# Fitting a nanobody to a loop-rich face of a bacterial sulfurtransferase

Glycine offers a binder no side chain to grip, only backbone, while charged residues are costly to bury without a partner. The site considered here, on a bacterial sulfurtransferase, posed both problems: the end of a helix bearing glutamate, leucine and lysine ran into a loop rich in glycine and proline, with other loops close by.

Target sequence: MSDTMTPEELEQKLKGGNPPQVLDVRRKTDRESDPAMIPGAEWKDPEQVGEWGAALGSREVVVYCARGGSVSRSVQENLRQKNIDAKFIEGGLEAWKRSGRSVEKP

Starting nanobody: QVQLVESGGGLVQAGGSLRLSCAASGFTFKVYAIRWYRQAPGKEREWVAAINSDDGKTYYADSVKGRFTISRDNAKNTVYLQMNSLKPEDTAVYYCNVAYDDSLGRLRFYWGQGTQVTVSA

Computed backbone of the complex, before any changes:
């Protein structure tokens, strides 16, 4: 079971009939400085993962932060303690954008 | 350009049925998967159902399996959501959605304006 997903893998899933639940877990300040998001993503405060993580259903979960670093790993580890096997995007939002993929603004 | 227009919402008593429609235009409808999402007051938007373009395979959220049926009519560029055995917790605005590759290959999510479904006890 992989810890990560590439931007290409996520894009293919987003085109399909069973898209994963994509969660933007960037810190609030990072989101405010760059409000663009991966299409269909929903922002979730990484400091409140204890609350919102408990409410996640059975859909596949993919999270991302700015660069795919410590915030994404921390959120993933918290969700794993809740038996939710979430993946995070390799290189985060920056890798998504660098690969030429589109973003949405809120 | 890409447009999705939902209709068929309304007020219904628990146990009742509604059929939602999503009329699509501005893209080659028959080659894209179409999805339904919903958003209840004070809650985040949630995925409900989807239908693939190529094999017609359908997918459902656990909360609606066995009660909702998605279908498509490619001749009319329309997707339907048949909602049976409705419960108060199905109350939401229902949106249809497409992840569309524009002519430059850029993936974008398009949403309709939504149709309100209210299920009374």
């Amino acid at each position: 079971m992989s810890d990560t997903m590439t931007p290409e893998e996520l894009e293919q899933k987003l085109k399909g009939g069973n898209p994963p639940q994509v969660l933007d877990v960037r810190r609030k300040t990072d989101r405010e400085s760059d409000p663009a998001m991966i299409p269909g993503a929903e922002w979730k405060d990484p400091e409140q993962v204890g609350e919102w993580g408990a409410a996640l259903g059975s859909r596949e979960v993919v999270v991302y932060c700015a660069r795919g670093g410590s915030v994404s790993r921390s959120v993933q580890e918290n969700l794993r303690q809740k038996n939710i096997d979430a993946k995070f995007i390799e290189g985060g939002l920056e890798a998504w954008k660098r690969s030429g993929r589109s973003v949405e603004k809120p | 350009q890409v447009q999705l227009v939902e209709s068929g919402g309304g007020l219904v008593q628990a146990g009742g049925s509604l059929r939602l429609s999503c009329a699509a235009s501005g893209f080659t409808f028959k080659v894209y998967a179409i999805r339904w999402y919903r958003q209840a007051p004070g809650k985040e938007r949630e995925w409900v159902a989807a239908i693939n373009s190529d094999d017609g395979k359908t997918y459902y959220a656990d909360s609606v399996k066995g009660r909702f049926t998605i279908s498509r009519d490619n001749a009319k560029n329309t997707v339907y959501l048949q909602m049976n055995s409705l419960k108060p917790e199905d109350t939401a605005v229902y949106y249809c959605n497409v992840a569309y590759d524009d002519s430059l290959g850029r993936l974008r999510f398009y949403w309709g304006q939504g149709t309100q479904v209210t299920v009374s006890a």

Residues are numbered sequentially along each chain, rather than by an antibody convention. All structures here were modeled, so every effect on binding is a prediction and not a measurement.

In the starting model, the nanobody's CDR1 and CDR2 met the target's L14–N18 stretch, while framework W47 lay against target P19 and R59. CDR3 covered target E11, L14, K15, P39 and G40. Each candidate carried several mutations and was compared with the parent sequence, the best design up to that point, which it replaced only if it ranked better. Mutated positions always refer to the nanobody.

## 1. Positions 50, 107 and 108

The first candidate combined A to E at position 50, L to T at position 107 and R to M at position 108, and it ranked worse. No reliable binding geometry emerged, so any explanation rested on the parent's contacts. In CDR2, A50 had sat against target G17, where a carboxylate might have been hard to accommodate. In CDR3, L107 had spanned target E11, L14 and K15, probably beyond threonine's reach, while R108 only grazed target S102 and V103.

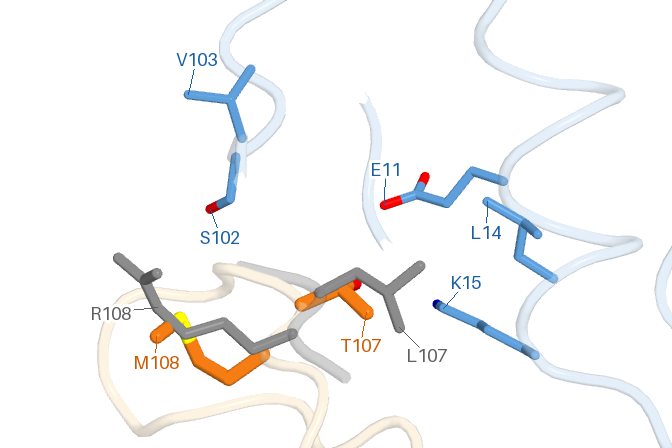
L to T at position 107 and R to M at position 108, overlaid on the parent's pose near target E11, L14, K15, S102 and V103, with old side chains gray, new ones orange and target residues blue. Dashes in these pictures mark polar contacts in a single prediction; the text follows the consensus of the predictions, so the two can differ.

## 2. Positions 106 and 107

With R to N at position 106 and L to I at position 107, computed binding went down. The placement of the nanobody became uncertain. R106 had made only glancing contact with target S102, which left position 107 the likelier cause. Isoleucine is as hydrophobic as leucine but branches nearer the backbone, and may have fitted the target helix less well.

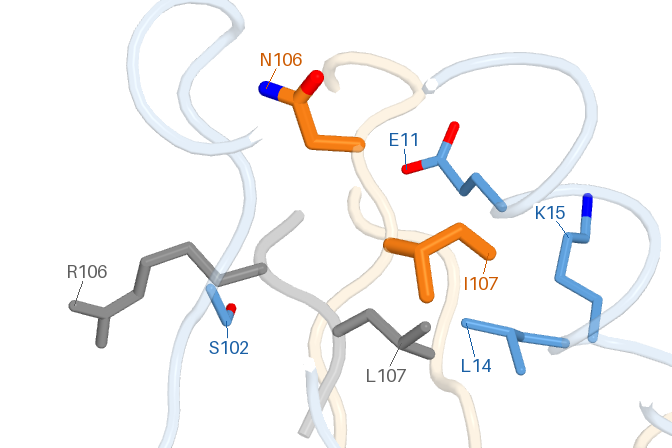
L to I at position 107 and R to N at position 106, beside target E11, L14, K15 and S102.

## 3. Positions 35 and 50

Changing R to L at position 35 and A to T at position 50 was predicted to be damaging. The complex could not be modeled with confidence. R35, in CDR1, had hydrogen-bonded to the backbone of target L14 and G16, which a leucine side chain cannot do. Threonine may also have crowded target G17.

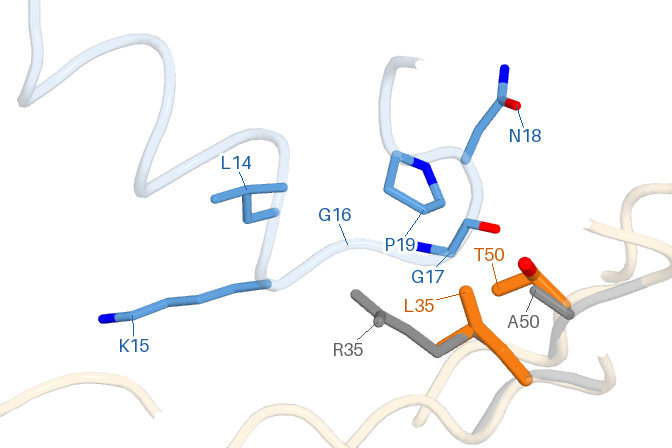
R to L at position 35 and A to T at position 50, superimposed on the parent's pose along target L14 to P19.

## 4. Positions 59, 106 and 107

Y to L at position 59, R to T at position 106 and L to W at position 107 were predicted to be tolerated, ranking about level with the parent sequence. W107 kept leucine's contacts, reached target P39 and W96, and hydrogen-bonded to target E11 and, through its backbone, to target S102. T106 still only brushed that serine.

Meanwhile, L59 retained target N18 but lost G17, and nanobody N52 lost its hydrogen bond to the same glycine. Framework E44 also moved clear of the like-charged target E42. Gains and losses may have canceled, and the parent was kept.

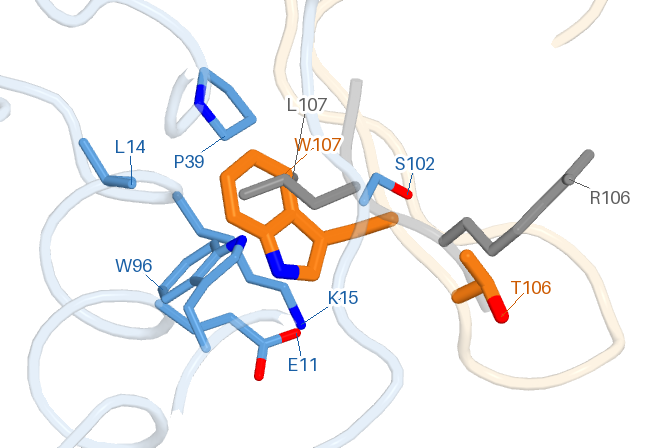
L to W at position 107 and R to T at position 106, with target E11, L14, K15, P39, W96 and S102.

## 5. Positions 50, 59 and 109

A candidate bearing A to I at position 50, Y to N at position 59 and F to H at position 109 was expected to be a weaker binder. It had no dependable model. Isoleucine added bulk beside target G17, and asparagine removed the ring that had covered target G17 and N18. Histidine put a polar group where F109 had rested on target L14, P39 and G40. Any of the three could have contributed.

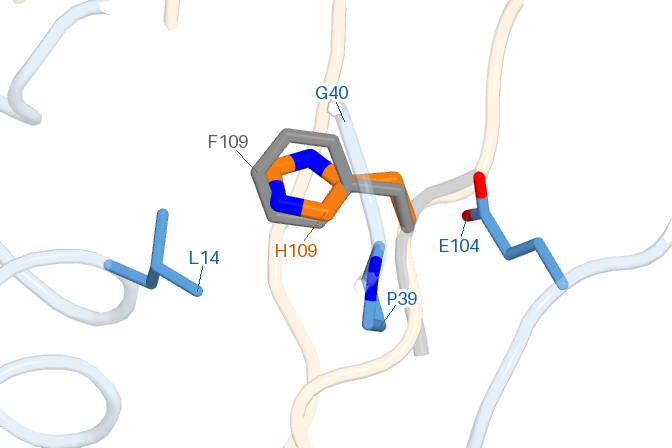
F to H at position 109, placed on the parent's pose beside target L14, P39, G40 and E104.

## 6. Positions 52 and 107

Computed binding fell with N to L at position 52 and L to Y at position 107. The model left the orientation unresolved. Leucine could not reproduce N52's hydrogen bond to target G17, although candidate 4 had managed without it. That candidate had also accommodated tryptophan at 107, so size alone was a poor explanation for any difficulty with tyrosine.

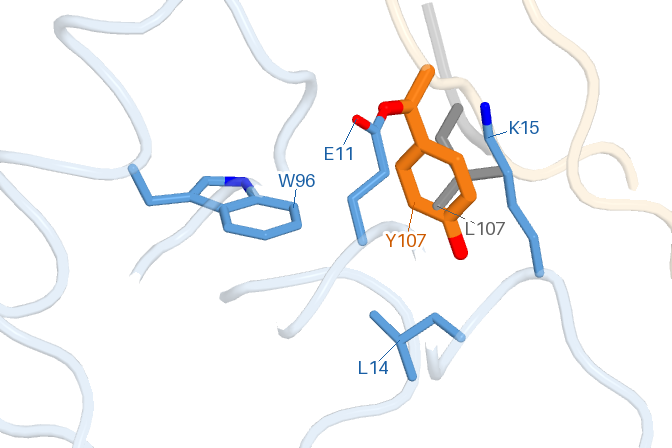
L to Y at position 107, near target E11, L14, K15 and W96.

## 7. Positions 101, 104 and 109

D to S at position 101, L to S at position 104 and F to L at position 109 left computed binding about unchanged. D101 had formed a salt bridge with target K15 but also lay near the negative target E11. Serine gave up both the attraction and the repulsion, which may have offset each other. Position 104 made no consistent contact with either side chain, and L109 touched only target P39. The aromatic ring thus appeared dispensable, but the parent sequence stayed.

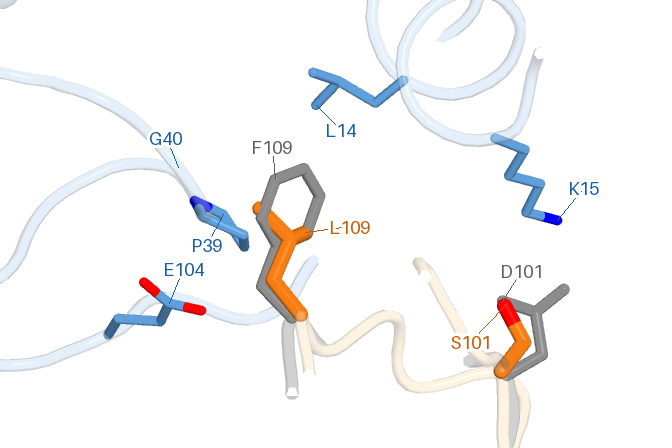
F to L at position 109 and D to S at position 101, with target L14, K15, P39, G40 and E104.

## 8. Positions 52, 107 and 108

The combination of N to L at position 52, L to F at position 107 and R to T at position 108 ranked worse. Its binding mode was uncertain. Like candidate 6, it removed a polar partner for target G17 and replaced the leucine against the target helix with a rigid ring, so these two effects could not be separated. R108 had had little contact to lose.

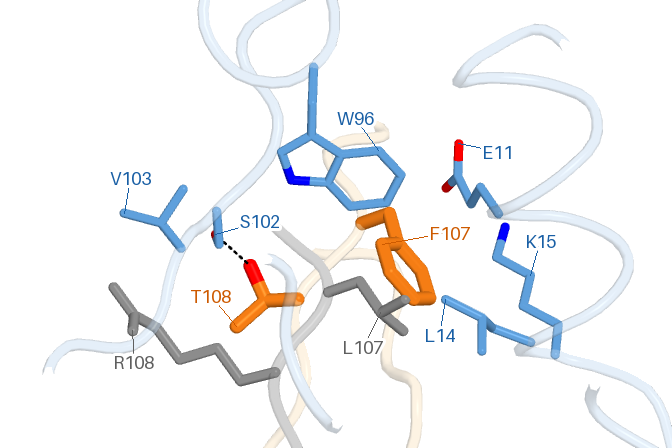
L to F at position 107 and R to T at position 108, near target E11, L14, K15, W96, S102 and V103.

## 9. Positions 33, 107 and 109

Together, A to T at position 33, L to I at position 107 and F to G at position 109 were predicted to be damaging. No trustworthy complex resulted. Threonine added a branch where A33 had approached target G16, and isoleucine again reshaped the contact with the helix. Glycine left no side chain to cover target P39 and may have loosened CDR3.

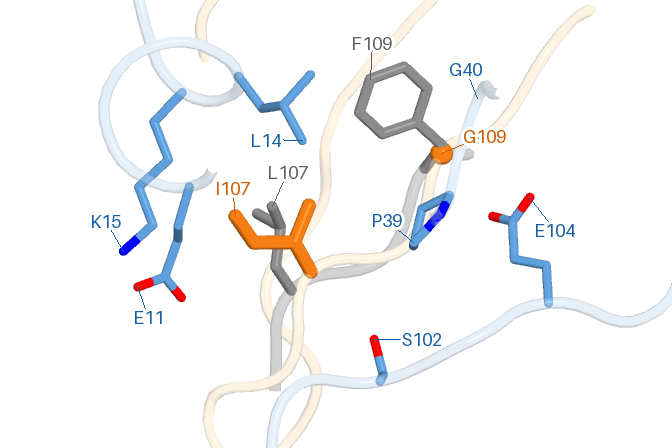
L to I at position 107 and F to G at position 109, with target E11, L14, K15, P39, G40 and S102.

## 10. Positions 106 and 109

With R to K at position 106 and F to L at position 109, computed binding went up. Whereas arginine had skimmed target S102, lysine donated a hydrogen bond to the backbone of target G100. L109 kept target P39 while releasing L14 and G40. The new bond was a plausible source of the gain, though neither mutation was tested alone. This candidate became the parent sequence.

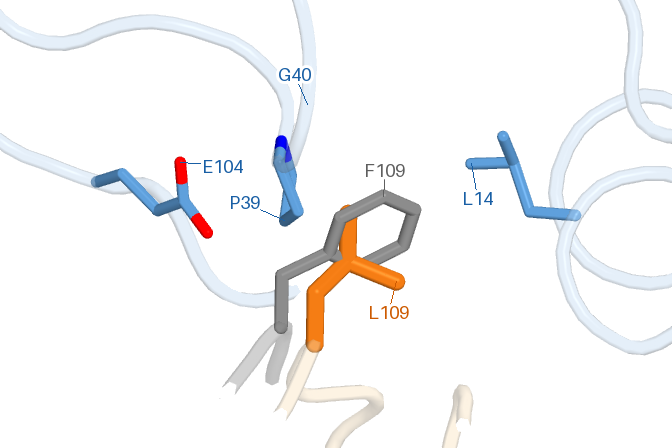
F to L at position 109, beside target L14, P39, G40 and E104.

## 11. Positions 33, 106 and 108

A to E at position 33, K to R at position 106 and R to K at position 108 gave a candidate that ranked far worse. It could not be placed reliably on the target. Glutamate brought bulk and negative charge toward target G16, where backbone carbonyls would probably disfavor it. Position 106 reverted to a residue that had not bonded to target G100, while the conservative change at 108 affected only a marginal contact with target S102.

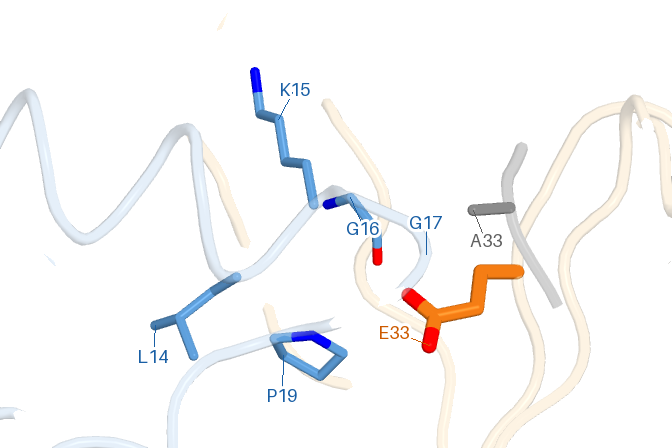
A to E at position 33, near target L14, K15, G16, G17 and P19.

## 12. Positions 35, 59 and 101

Computed binding dropped sharply with R to D at position 35, Y to Q at position 59 and D to L at position 101. The modeled arrangement was unreliable. R35 had bonded to the backbone of target L14 and G16 and leaned on target P19, whereas aspartate is short, oppositely charged and a poor donor. The tyrosine ring over target G17 and N18 was also removed, as was the salt bridge to target K15, though candidate 7 had tolerated that last loss.

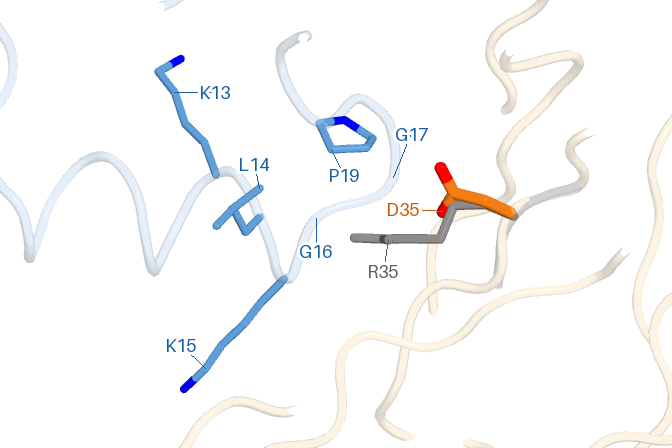
R to D at position 35, overlaid on the parent's pose beside target K13 to G17 and P19.

## 13. Positions 107 and 109

The pair L to H at position 107 and L to F at position 109 was expected to make a much weaker binder. No well-defined complex was obtained. Phenylalanine had been compatible with the starting interface, so histidine was the stronger suspect. Its polar ring probably suited target L14 and the aliphatic stems of target E11 and K15 less well than leucine had.

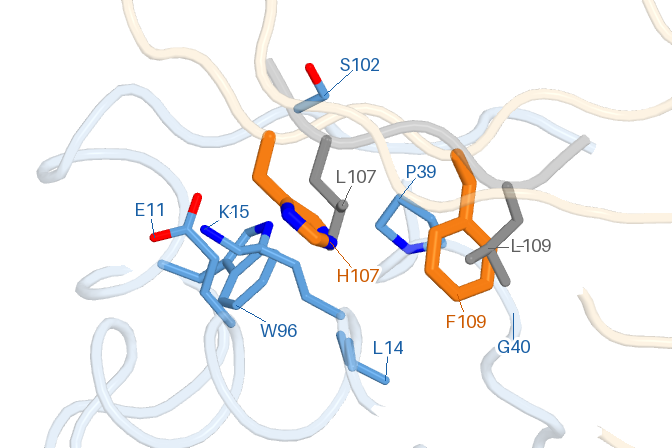
L to H at position 107 and L to F at position 109, with target E11, L14, K15, P39, G40 and W96.

## 14. Positions 35, 106 and 107

R to Q at position 35, K to L at position 106 and L to K at position 107 were predicted to be severely damaging. The model again settled on no credible geometry. Glutamine can donate hydrogen bonds but lacks arginine's reach and charge, and L106 had no side-chain donor for target G100. K107 brought a charge toward target L14 and the likewise positive K15. Three contacts were disturbed at once, so their shares remained unknown.

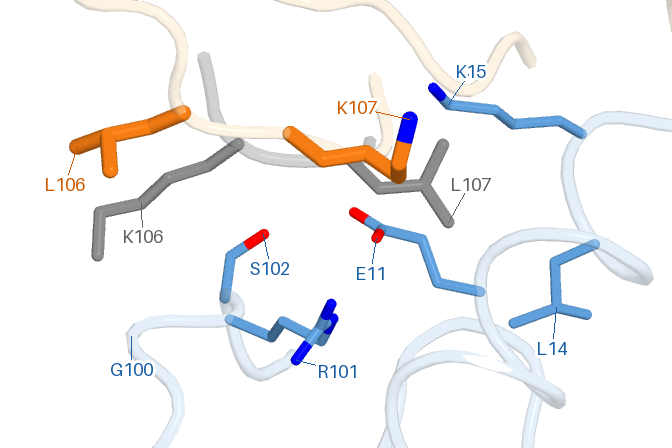
L to K at position 107 and K to L at position 106, near target E11, L14, K15, G100, R101 and S102.

## 15. Positions 54, 107 and 109

D to E at position 54, L to M at position 107 and L to I at position 109 were predicted to be strongly advantageous. M107 preserved the contacts with target E11, L14 and K15 and the backbone bond to target S102, while extending to target P39 and W96. Nanobody A99 also came against target K15.

I109 still met target P39, and position 54 stayed away from the interface. Methionine's flexible, unbranched chain was therefore the likeliest contributor. Tryptophan had reached the same residues without a net gain, albeit alongside other mutations, so reach alone did not explain the result. All three mutations passed into the new parent sequence.

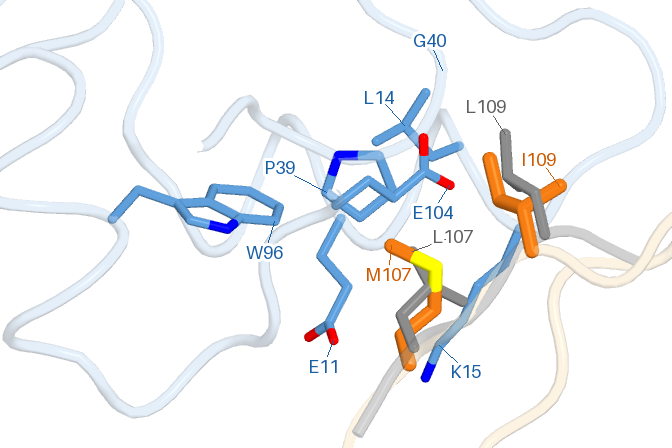
L to M at position 107 and L to I at position 109, with target E11, L14, K15, P39, G40 and W96.

## 16. Positions 33, 53 and 109

A candidate with A to S at position 33, S to L at position 53 and I to L at position 109 was expected to be a stronger binder. Alanine had simply rested against target G16, whereas serine hydrogen-bonded to the backbone of target K15 and G16 with little added bulk, a plausible reason for the gain. Position 53 made no lasting contact, and L109 stayed on target P39.

Elsewhere, nanobody Y32 met target K15, K106 settled against target S102, and D101 moved clear of target E11. Hydrogen bonds from nanobody N52 to target G17 and from D62 to target S58 were lost. The three mutations were carried forward.

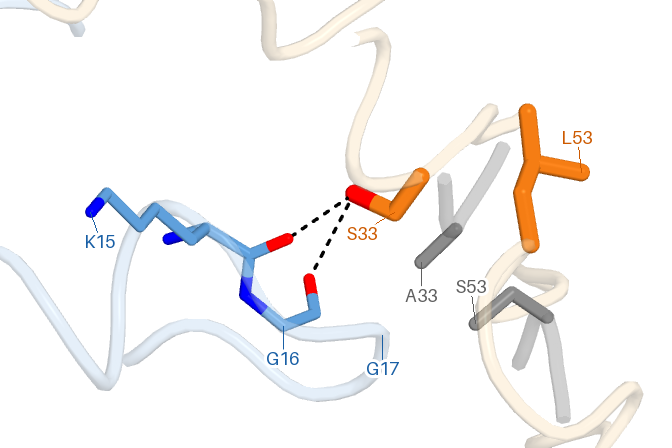
A to S at position 33 and S to L at position 53, near target K15, G16 and G17.

## The resulting design

Candidate 16 was the best overall and ranked far better than the starting nanobody, with a confidently modeled interface. It differed from the start by S33, L53, E54, K106, M107 and L109.

Final nanobody: QVQLVESGGGLVQAGGSLRLSCAASGFTFKVYSIRWYRQAPGKEREWVAAINLEDGKTYYADSVKGRFTISRDNAKNTVYLQMNSLKPEDTAVYYCNVAYDDSLGKMRLYWGQGTQVTVSA

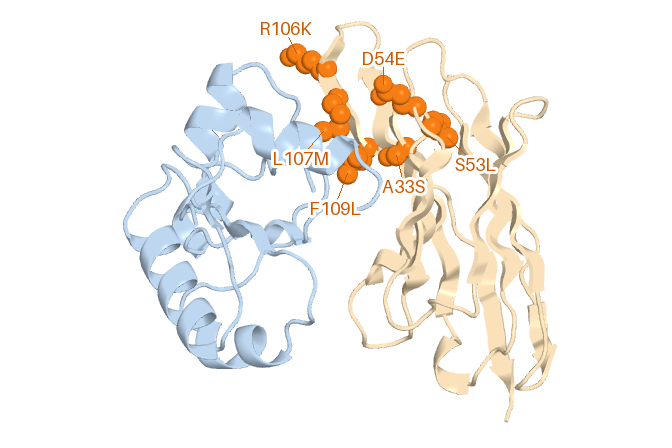
The final complex, with the target pale blue, the nanobody pale orange and the side chains that differ from the start shown as orange spheres.

## What this target wants from a binder

The predictions favored hydrogen-bond donors aimed at the target's exposed backbone. On the nanobody, these were arginine at 35 for target L14 and G16, a small serine at 33 for target K15 and G16, and lysine at 106 for target G100. Framework W47 added a bond to target G17 and covered target N18, P19 and R59, with nanobody A50 and Y59 lining the same loop.

Beside these polar contacts, the models favored flexible hydrophobic side chains: methionine at 107 against target E11, L14 and K15, and leucine or isoleucine at 109 over target P39. The salt bridge from nanobody D101 and the hydrogen bond from N52 appeared dispensable.

The changes to avoid were replacing R35, enlarging A50, putting threonine or glutamate at 33, and placing small or polar side chains at 59, 107 or 109. Isoleucine, phenylalanine and tyrosine at 107 also appeared only in candidates that ranked worse. Because mutations always came in groups, these preferences remain inferences about predicted binding.